# Single and paired swaps in a helical minibinder against PraB

The starting design was a 67-residue minibinder made of two helices joined by a loop. Its target was PraB, the protein activator of alkane oxidation from Pseudomonas, and the sequence used may represent only one domain.

Target sequence: MKSFKTLVSLSALVVCMGAASMANAYSFNPKVTGGTPFSGTGTLVAKSPTSNNLNVTCSLSVTGSIDAAGNASILTAATTGGGLCALPTITGLPWPVVPTGLSTVRVDNVGYNLPAVFPFPKSTCGLTSINGSFTPGASASLGFTNQALAGSCTITSLTITTSGATITITNP

Starting design: NPHSEAIAEAIRILERRLSSVRFPLKLLDQMAKDNGADREDIRRMRRFLRSIERALERAIERLRQQQ

Structure prediction before any mutation:
Amino acid sequence: MKSFKTLVSLSALVVCMGAASMANAYSFNPKVTGGTPFSGTGTLVAKSPTSNNLNVTCSLSVTGSIDAAGNASILTAATTGGGLCALPTITGLPWPVVPTGLSTVRVDNVGYNLPAVFPFPKSTCGLTSINGSFTPGASASLGFTNQALAGSCTITSLTITTSGATITITNP
Amino acid sequence: NPHSEAIAEAIRILERRLSSVRFPLKLLDQMAKDNGADREDIRRMRRFLRSIERALERAIERLRQQQ
Repeated sequence: MKSFKTLVSLSALVVCMGAASMANAYSFNPKVTGGTPFSGTGTLVAKSPTSNNLNVTCSLSVTGSIDAAGNASILTAATTGGGLCALPTITGLPWPVVPTGLSTVRVDNVGYNLPAVFPFPKSTCGLTSINGSFTPGASASLGFTNQALAGSCTITSLTITTSGATITITNP
Repeated sequence: NPHSEAIAEAIRILERRLSSVRFPLKLLDQMAKDNGADREDIRRMRRFLRSIERALERAIERLRQQQ
């Protein structure tokens, strides 16, 4: 019968992984039981195959929440403005909003689809993570510049100014 | 009159196509505002779509004169 000596090694790996995880976890405030809702408005400038790789400027509205552990998500998003701004179907929601530093964030699963508009083809943008800046406060803001999305799409500029909560990032 | 009904159906088909050309013409106007009115690629595409628009308008007018 062969003795199996790997059990001790597995216990040591678990301890090491636990310590490393604690050292790198930025989180949002507030951290309230039941969560903290927020809303946001802003401007999206984007390119896609459907816009012939030209910039289109739309207004953006979002809603989201921060849970009791300080994890944030965008729950709804909608674009308004000119004709191309009425066409997108937003995909990948909810979008996790992950603090990556005291003034930096990543938004995961960002996506949207545009139908074909002759002679321009349909667009399937994302799902892709985008990285940007964060300014804390009662009107906390997110900013993204030149973020590439899957599907030959580009977010040239995205700004979101939030309301409904004072939002900050806490150090690990 | 079967002849008259066939002409009316042809007009309806062309009118739907005309709407499908006029929508992207409006989108090109938005793109010109957002990227600059003097872009050659926008001007070229607008000329293309307007030529199709005019051809459809002429075809519809000829059919209406046959009713």

The starting design could not be placed on PraB with confidence, so none of its initial contacts could be relied on. Each candidate was built from the best design so far and compared with it. All structures and effects on binding came from computational prediction, not from measurement.

## V21T

With V21T included, the binder was predicted to underperform the starting design. The swap put a hydroxyl in place of a methyl group on the first helix. Neither version had a dependable position on the target, so contacts could not explain the loss, and valine was retained.

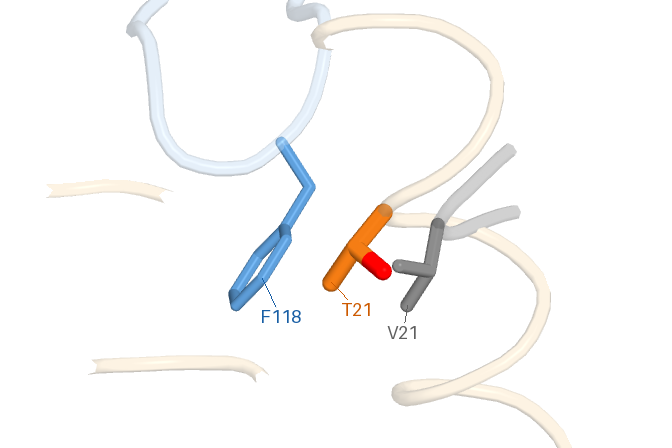
V21T near target Phe118, with the old side chain in gray, the new one in orange and target residues in blue. In every panel, a dashed line is a polar contact in that particular model; the discussion ignores those that don't recur across predictions.

## R39K and L49K

Predicted binding deteriorated after R39K and L49K were made together. Both lay on the second helix, where the former conserved a positive charge and the latter introduced one. The binder's placement remained uncertain and the two effects could not be separated. Both swaps were dropped.

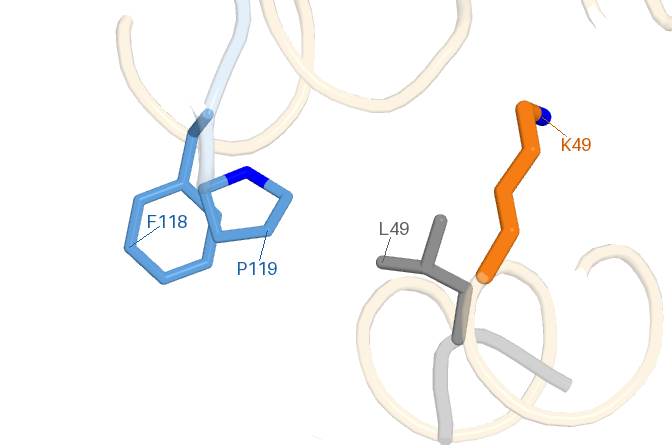
L49K with target Phe118 and Pro119.

## D34N

When D34N was made, binding was expected to be poorer. The swap removed a negative charge from the binder's loop with little change in shape. There was again no reliable complex from which to draw a reason, and Asp34 stayed.

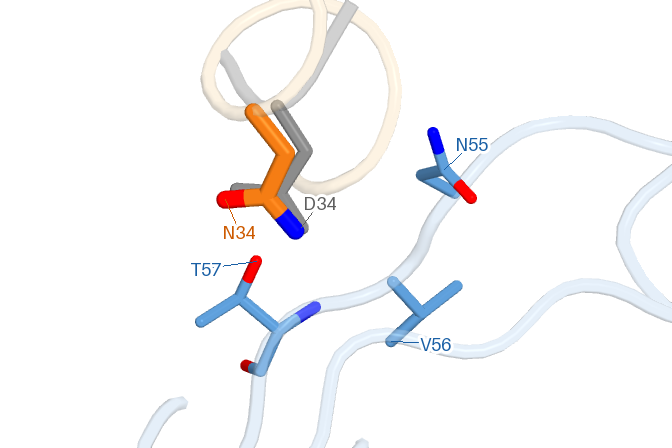
D34N with target Asn55, Val56 and Thr57.

## P24L

The binder carrying P24L was predicted to outbind the starting design by a wide margin. It now took up a defined position, with Leu24 of the first helix resting against target Val117 and Phe120.

Proline lacks a backbone amide hydrogen and tends to bend a helix, whereas leucine favors helices and offers a larger nonpolar side chain. The swap may therefore have both regularized the helix and supplied a partner for this hydrophobic target loop. This candidate became the best design so far.

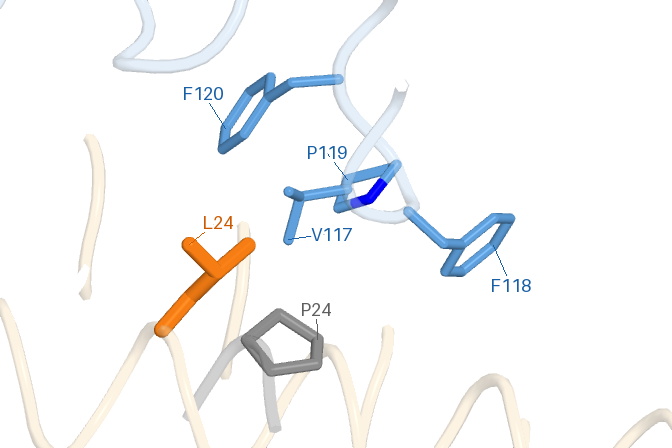
P24L beside the target loop of Val117, Phe118, Pro119 and Phe120.

## R17Y

Modelled binding deteriorated sharply after R17Y. Arg17, on the first helix, had lain against target Phe118, but with tyrosine the binder no longer had a clear placement. Arginine can lay its flexible chain and flat, charged tip along an aromatic ring, an arrangement that the stiffer tyrosine perhaps could not reproduce. Arginine was kept.

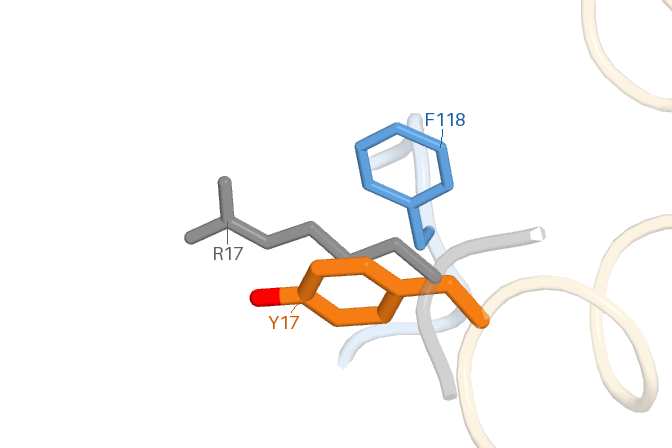
R17Y with target Phe118.

## L49R

With L49R made, binding was expected to be much poorer. Leu49 had met target Pro119 and Phe120 from the second helix, and the arginine variant could not be positioned reliably. Burying a charge against these nonpolar rings was probably costly, a reading consistent with the earlier pair that contained L49K. The swap was discarded.

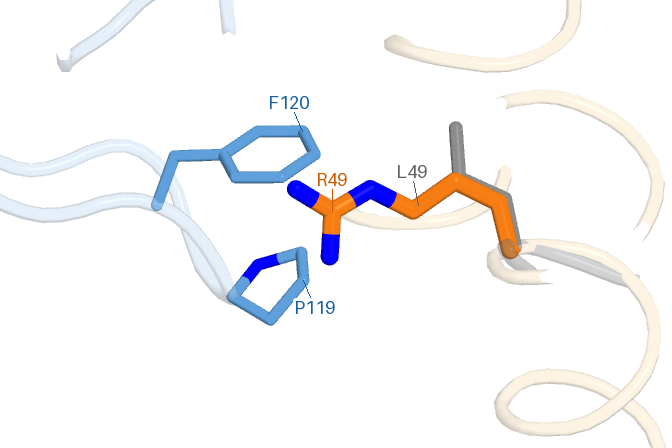
L49R with target Pro119 and Phe120, the variant superimposed on the earlier design's pose.

## L27K

With L27K present, the binder was predicted to fall far short of the best design so far. Leu27, on the first helix, had leaned on target Leu84, whereas lysine touched Gly83 instead. Glycine has no side chain to bury or to pair with a charge, so the new contact probably made a poor substitute for two leucines in contact. Leu27 was retained.

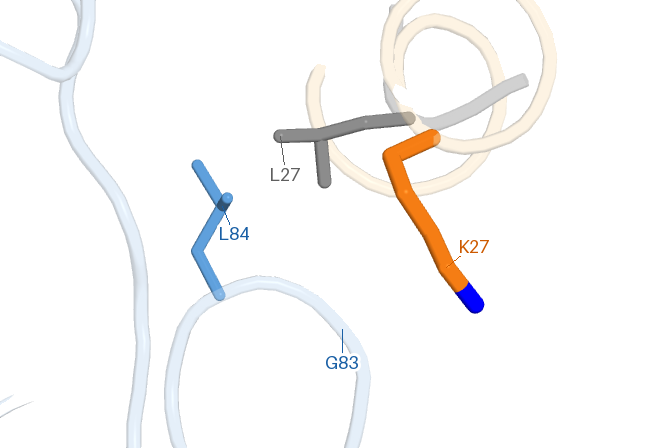
L27K with target Gly83 and Leu84.

## N35H

Predicted binding remained comparable after N35H. Neither asparagine nor histidine at this position in the binder's loop engaged the target consistently, which plausibly explained why the exchange mattered so little. It was not carried forward.

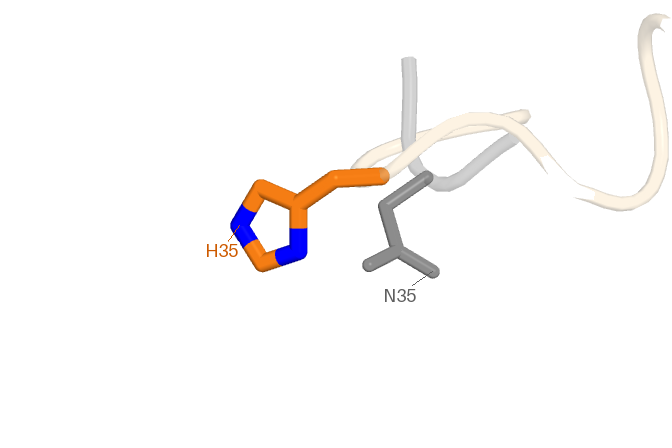
N35H, with no target residue near enough to be drawn.

## R17K and V21E

When R17K and V21E were combined, binding was expected to be far poorer. Binder Arg17 and Val21 had both contacted target Phe118, and without them the model no longer settled on a placement. Lysine lacks arginine's flat tip, while glutamate brought a negative charge to a nonpolar contact. Either or both could have been responsible, and neither was kept.

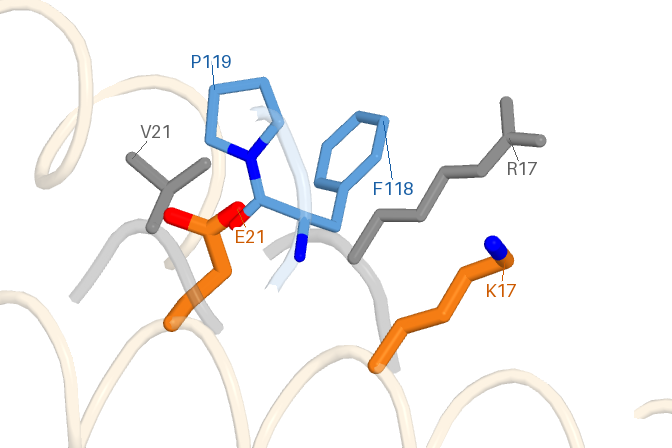
R17K and V21E with target Phe118 and Pro119.

## L28F

The L28F candidate was predicted to underperform the best design so far. Leu28, on the first helix, had only grazed target Leu54, and phenylalanine made fuller contact with it. The contacts thus did not account for the loss, although the ring may have crowded its neighbors. A closer contact did not guarantee a better design, and leucine stayed.

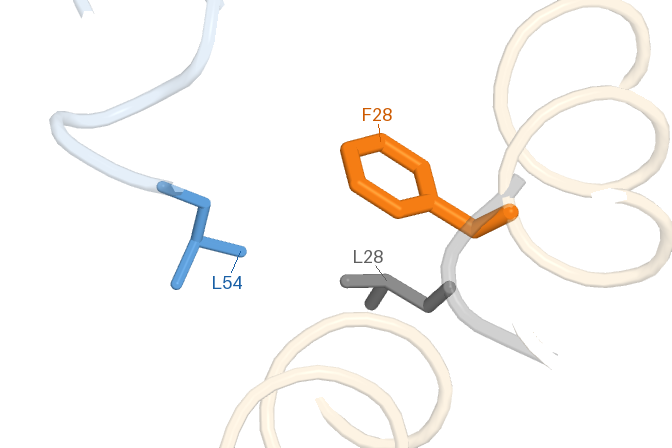
L28F with target Leu54.

## L49V

Computed binding deteriorated greatly after L49V. The shorter valine still reached target Phe120 but lost Pro119, and the binder shifted. Binder Leu27 gained contact with target Leu87, while binder Leu28 and Met31 met target Leu84. In exchange, binder Ser20 left target Phe118, and binder Phe23 left target Gly83 and Val117.

Together with the charged variants, this suggested that position 49 needed leucine's reach and shape as well as its nonpolar character. The swap was rejected.

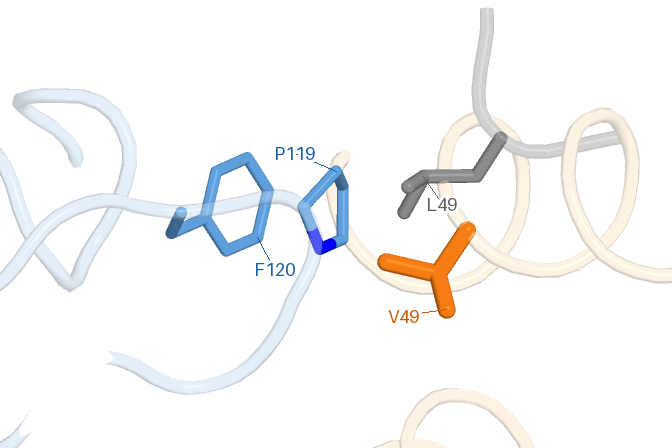
L49V with target Pro119 and Phe120.

## D41E and F48Y

With D41E and F48Y made together, binding was expected to be better. On the second helix, Glu41 touched target Leu54 as aspartate had, and its extra methylene may have offered more nonpolar surface while keeping the charge near solvent. Tyr48 kept phenylalanine's contact with target Phe120, although the contact with Pro119 was not seen in this model.

No new partner explained the gain, and neither swap could be credited alone. Both were carried into the new best design so far.

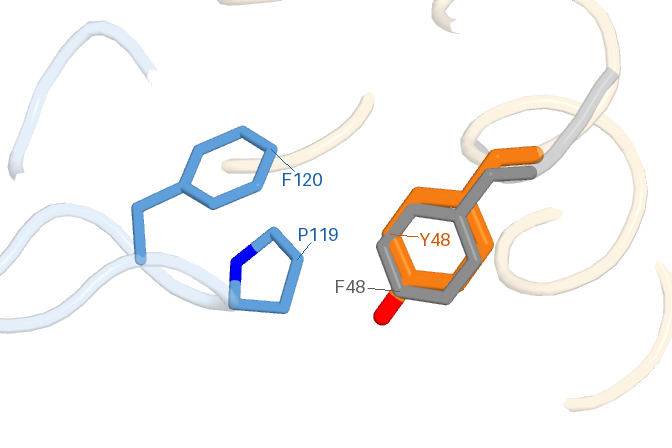
F48Y with target Pro119 and Phe120.

## R17Y in the Glu41 and Tyr48 background

With R17Y included in this updated design, the binder was again predicted to underperform by a large margin. Arg17 had still rested on target Phe118, and tyrosine once more left the complex poorly defined. The repetition supported the inference that an aromatic ring could not simply stand in for arginine here, and Arg17 remained.

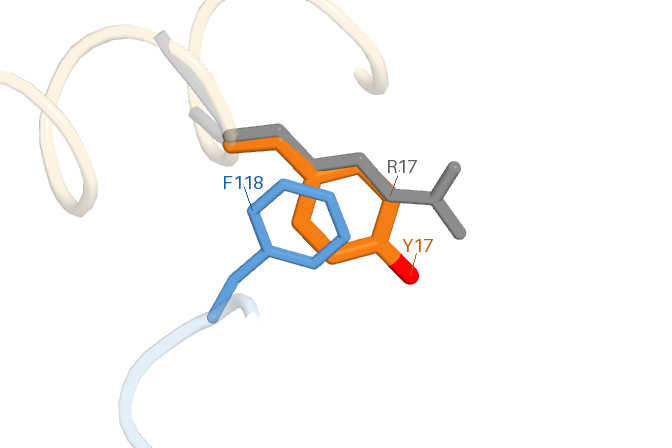
R17Y with target Phe118, the variant overlaid on the earlier design's pose.

## V21T in the Glu41 and Tyr48 background

Predicted binding deteriorated after V21T, as it had in the starting design. This time the contacts offered a reason, since Val21 sat against target Phe118 and threonine only brushed it. The two residues are similar in shape, so the ring apparently favored a methyl over a hydroxyl, in keeping with the poor result of the pair containing V21E. Valine was kept.

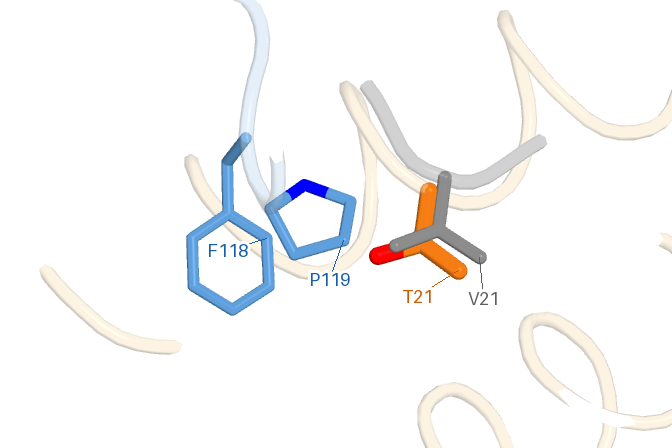
V21T with target Phe118 and Pro119.

## E41F

When E41F was made, binding was expected to be much poorer. Glu41 had contacted target Leu54, but with phenylalanine the binder's position became uncertain. Although a ring might seem a natural partner for leucine, this position had accommodated two smaller acidic residues, and the added bulk or the lost charge may have been at fault. The swap was dropped.

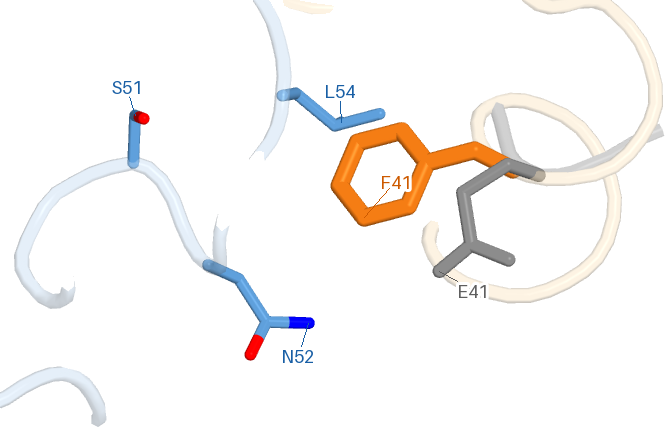
E41F with target Ser51, Asn52 and Leu54, the variant superimposed on the earlier design's pose.

## M45N

The binder with M45N was predicted to lag far behind the best design so far. Met45, on the second helix, had spanned target Asn52, Leu54 and Phe120, and the asparagine variant had no trustworthy placement. Its amide probably offered too little nonpolar surface to the leucine and phenylalanine, and asparagine is also a weak helix former. The swap was not adopted.

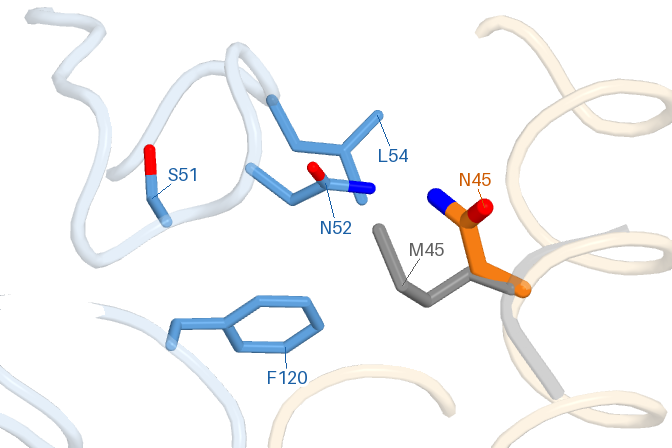
M45N with target Ser51, Asn52, Leu54 and Phe120, the variant overlaid on the earlier design's pose.

## I13T

Modelled binding remained comparable after I13T. Position 13 lay on the first helix but made no lasting contact with PraB as either isoleucine or threonine, so the added polarity presumably left the interface undisturbed. Isoleucine was retained.

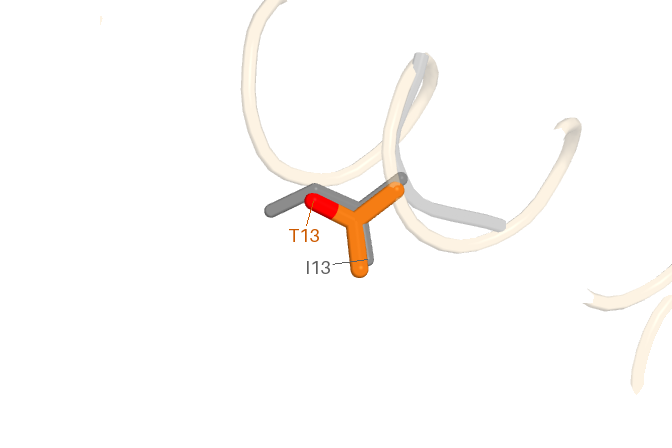
I13T, with no target residue close enough to be shown.

## M45T

With M45T made, binding was expected to be better. Threonine preserved methionine's contacts with target Asn52, Leu54 and Phe120 and added a hydrogen bond to Asn52. Elsewhere, binder Leu27 gained contact with target Gly83, and binder Ile42 with target Leu54.

Unlike asparagine, threonine pairs its polar group with a methyl, which probably suited a site with both polar and hydrophobic neighbors. Its compactness may also have let the helices settle closer to the target. The swap was kept.

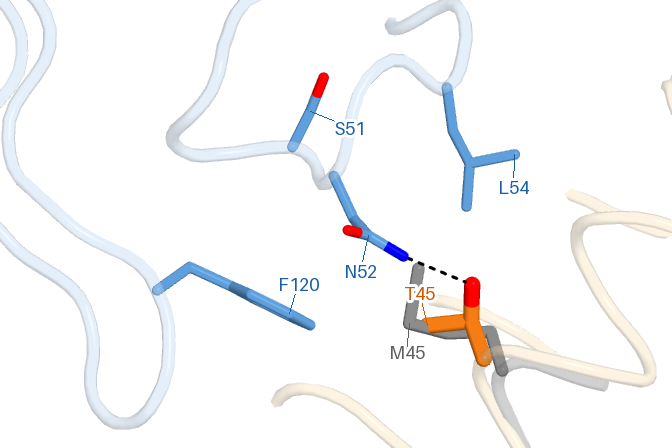
M45T with target Ser51, Asn52, Leu54 and Phe120.

## The resulting design

The best design overall carried P24L, D41E, M45T and F48Y. It was predicted to bind far better than the starting design, and its interface was modelled with confidence.

Final design: NPHSEAIAEAIRILERRLSSVRFLLKLLDQMAKDNGADREEIRRTRRYLRSIERALERAIERLRQQQ

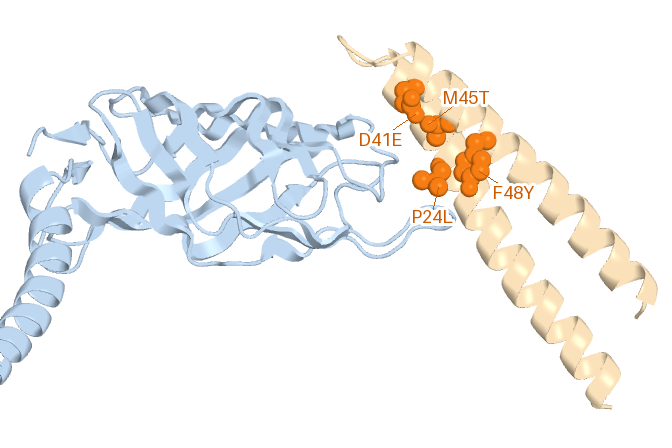
The whole final complex, with the target in pale blue, the binder in pale orange and the side chains that differ from the start as orange spheres.

## What the predictions favored against PraB

The predictions favored a largely nonpolar face, drawn from both helices, around the target loop from Val117 to Phe120. Target Phe118 was met by binder Arg17, Ser20, Val21 and Ile52, with Ser20 also hydrogen bonding to its backbone. Binder Leu24 covered target Val117 and Phe120. Binder Tyr48 and Leu49 both touched target Pro119 and Phe120 in the final model, and binder Ile52 also reached Pro119.

Two further patches completed the interface. Binder Phe23 and Leu27 lay against target Gly83 and Leu84, while binder Met31, Glu41, Ile42 and Thr45 gathered around target Leu54, with Thr45 also reaching target Asn52 and Phe120.

Among the side chains tried on the binder, the predictions favored arginine at 17, valine at 21, and leucine at 24, 27 and 49. Position 45 did best with threonine, able both to hydrogen bond and to make nonpolar contact. Glu41 and Tyr48 were supported only as a pair, and positions 13 and 35 tolerated the swaps made there.

The predictions disfavored proline at 24, a charge at 27 or 49, a shorter side chain at 49, added polarity at 21, asparagine at 45, and aromatic rings at 17, 28 or 41.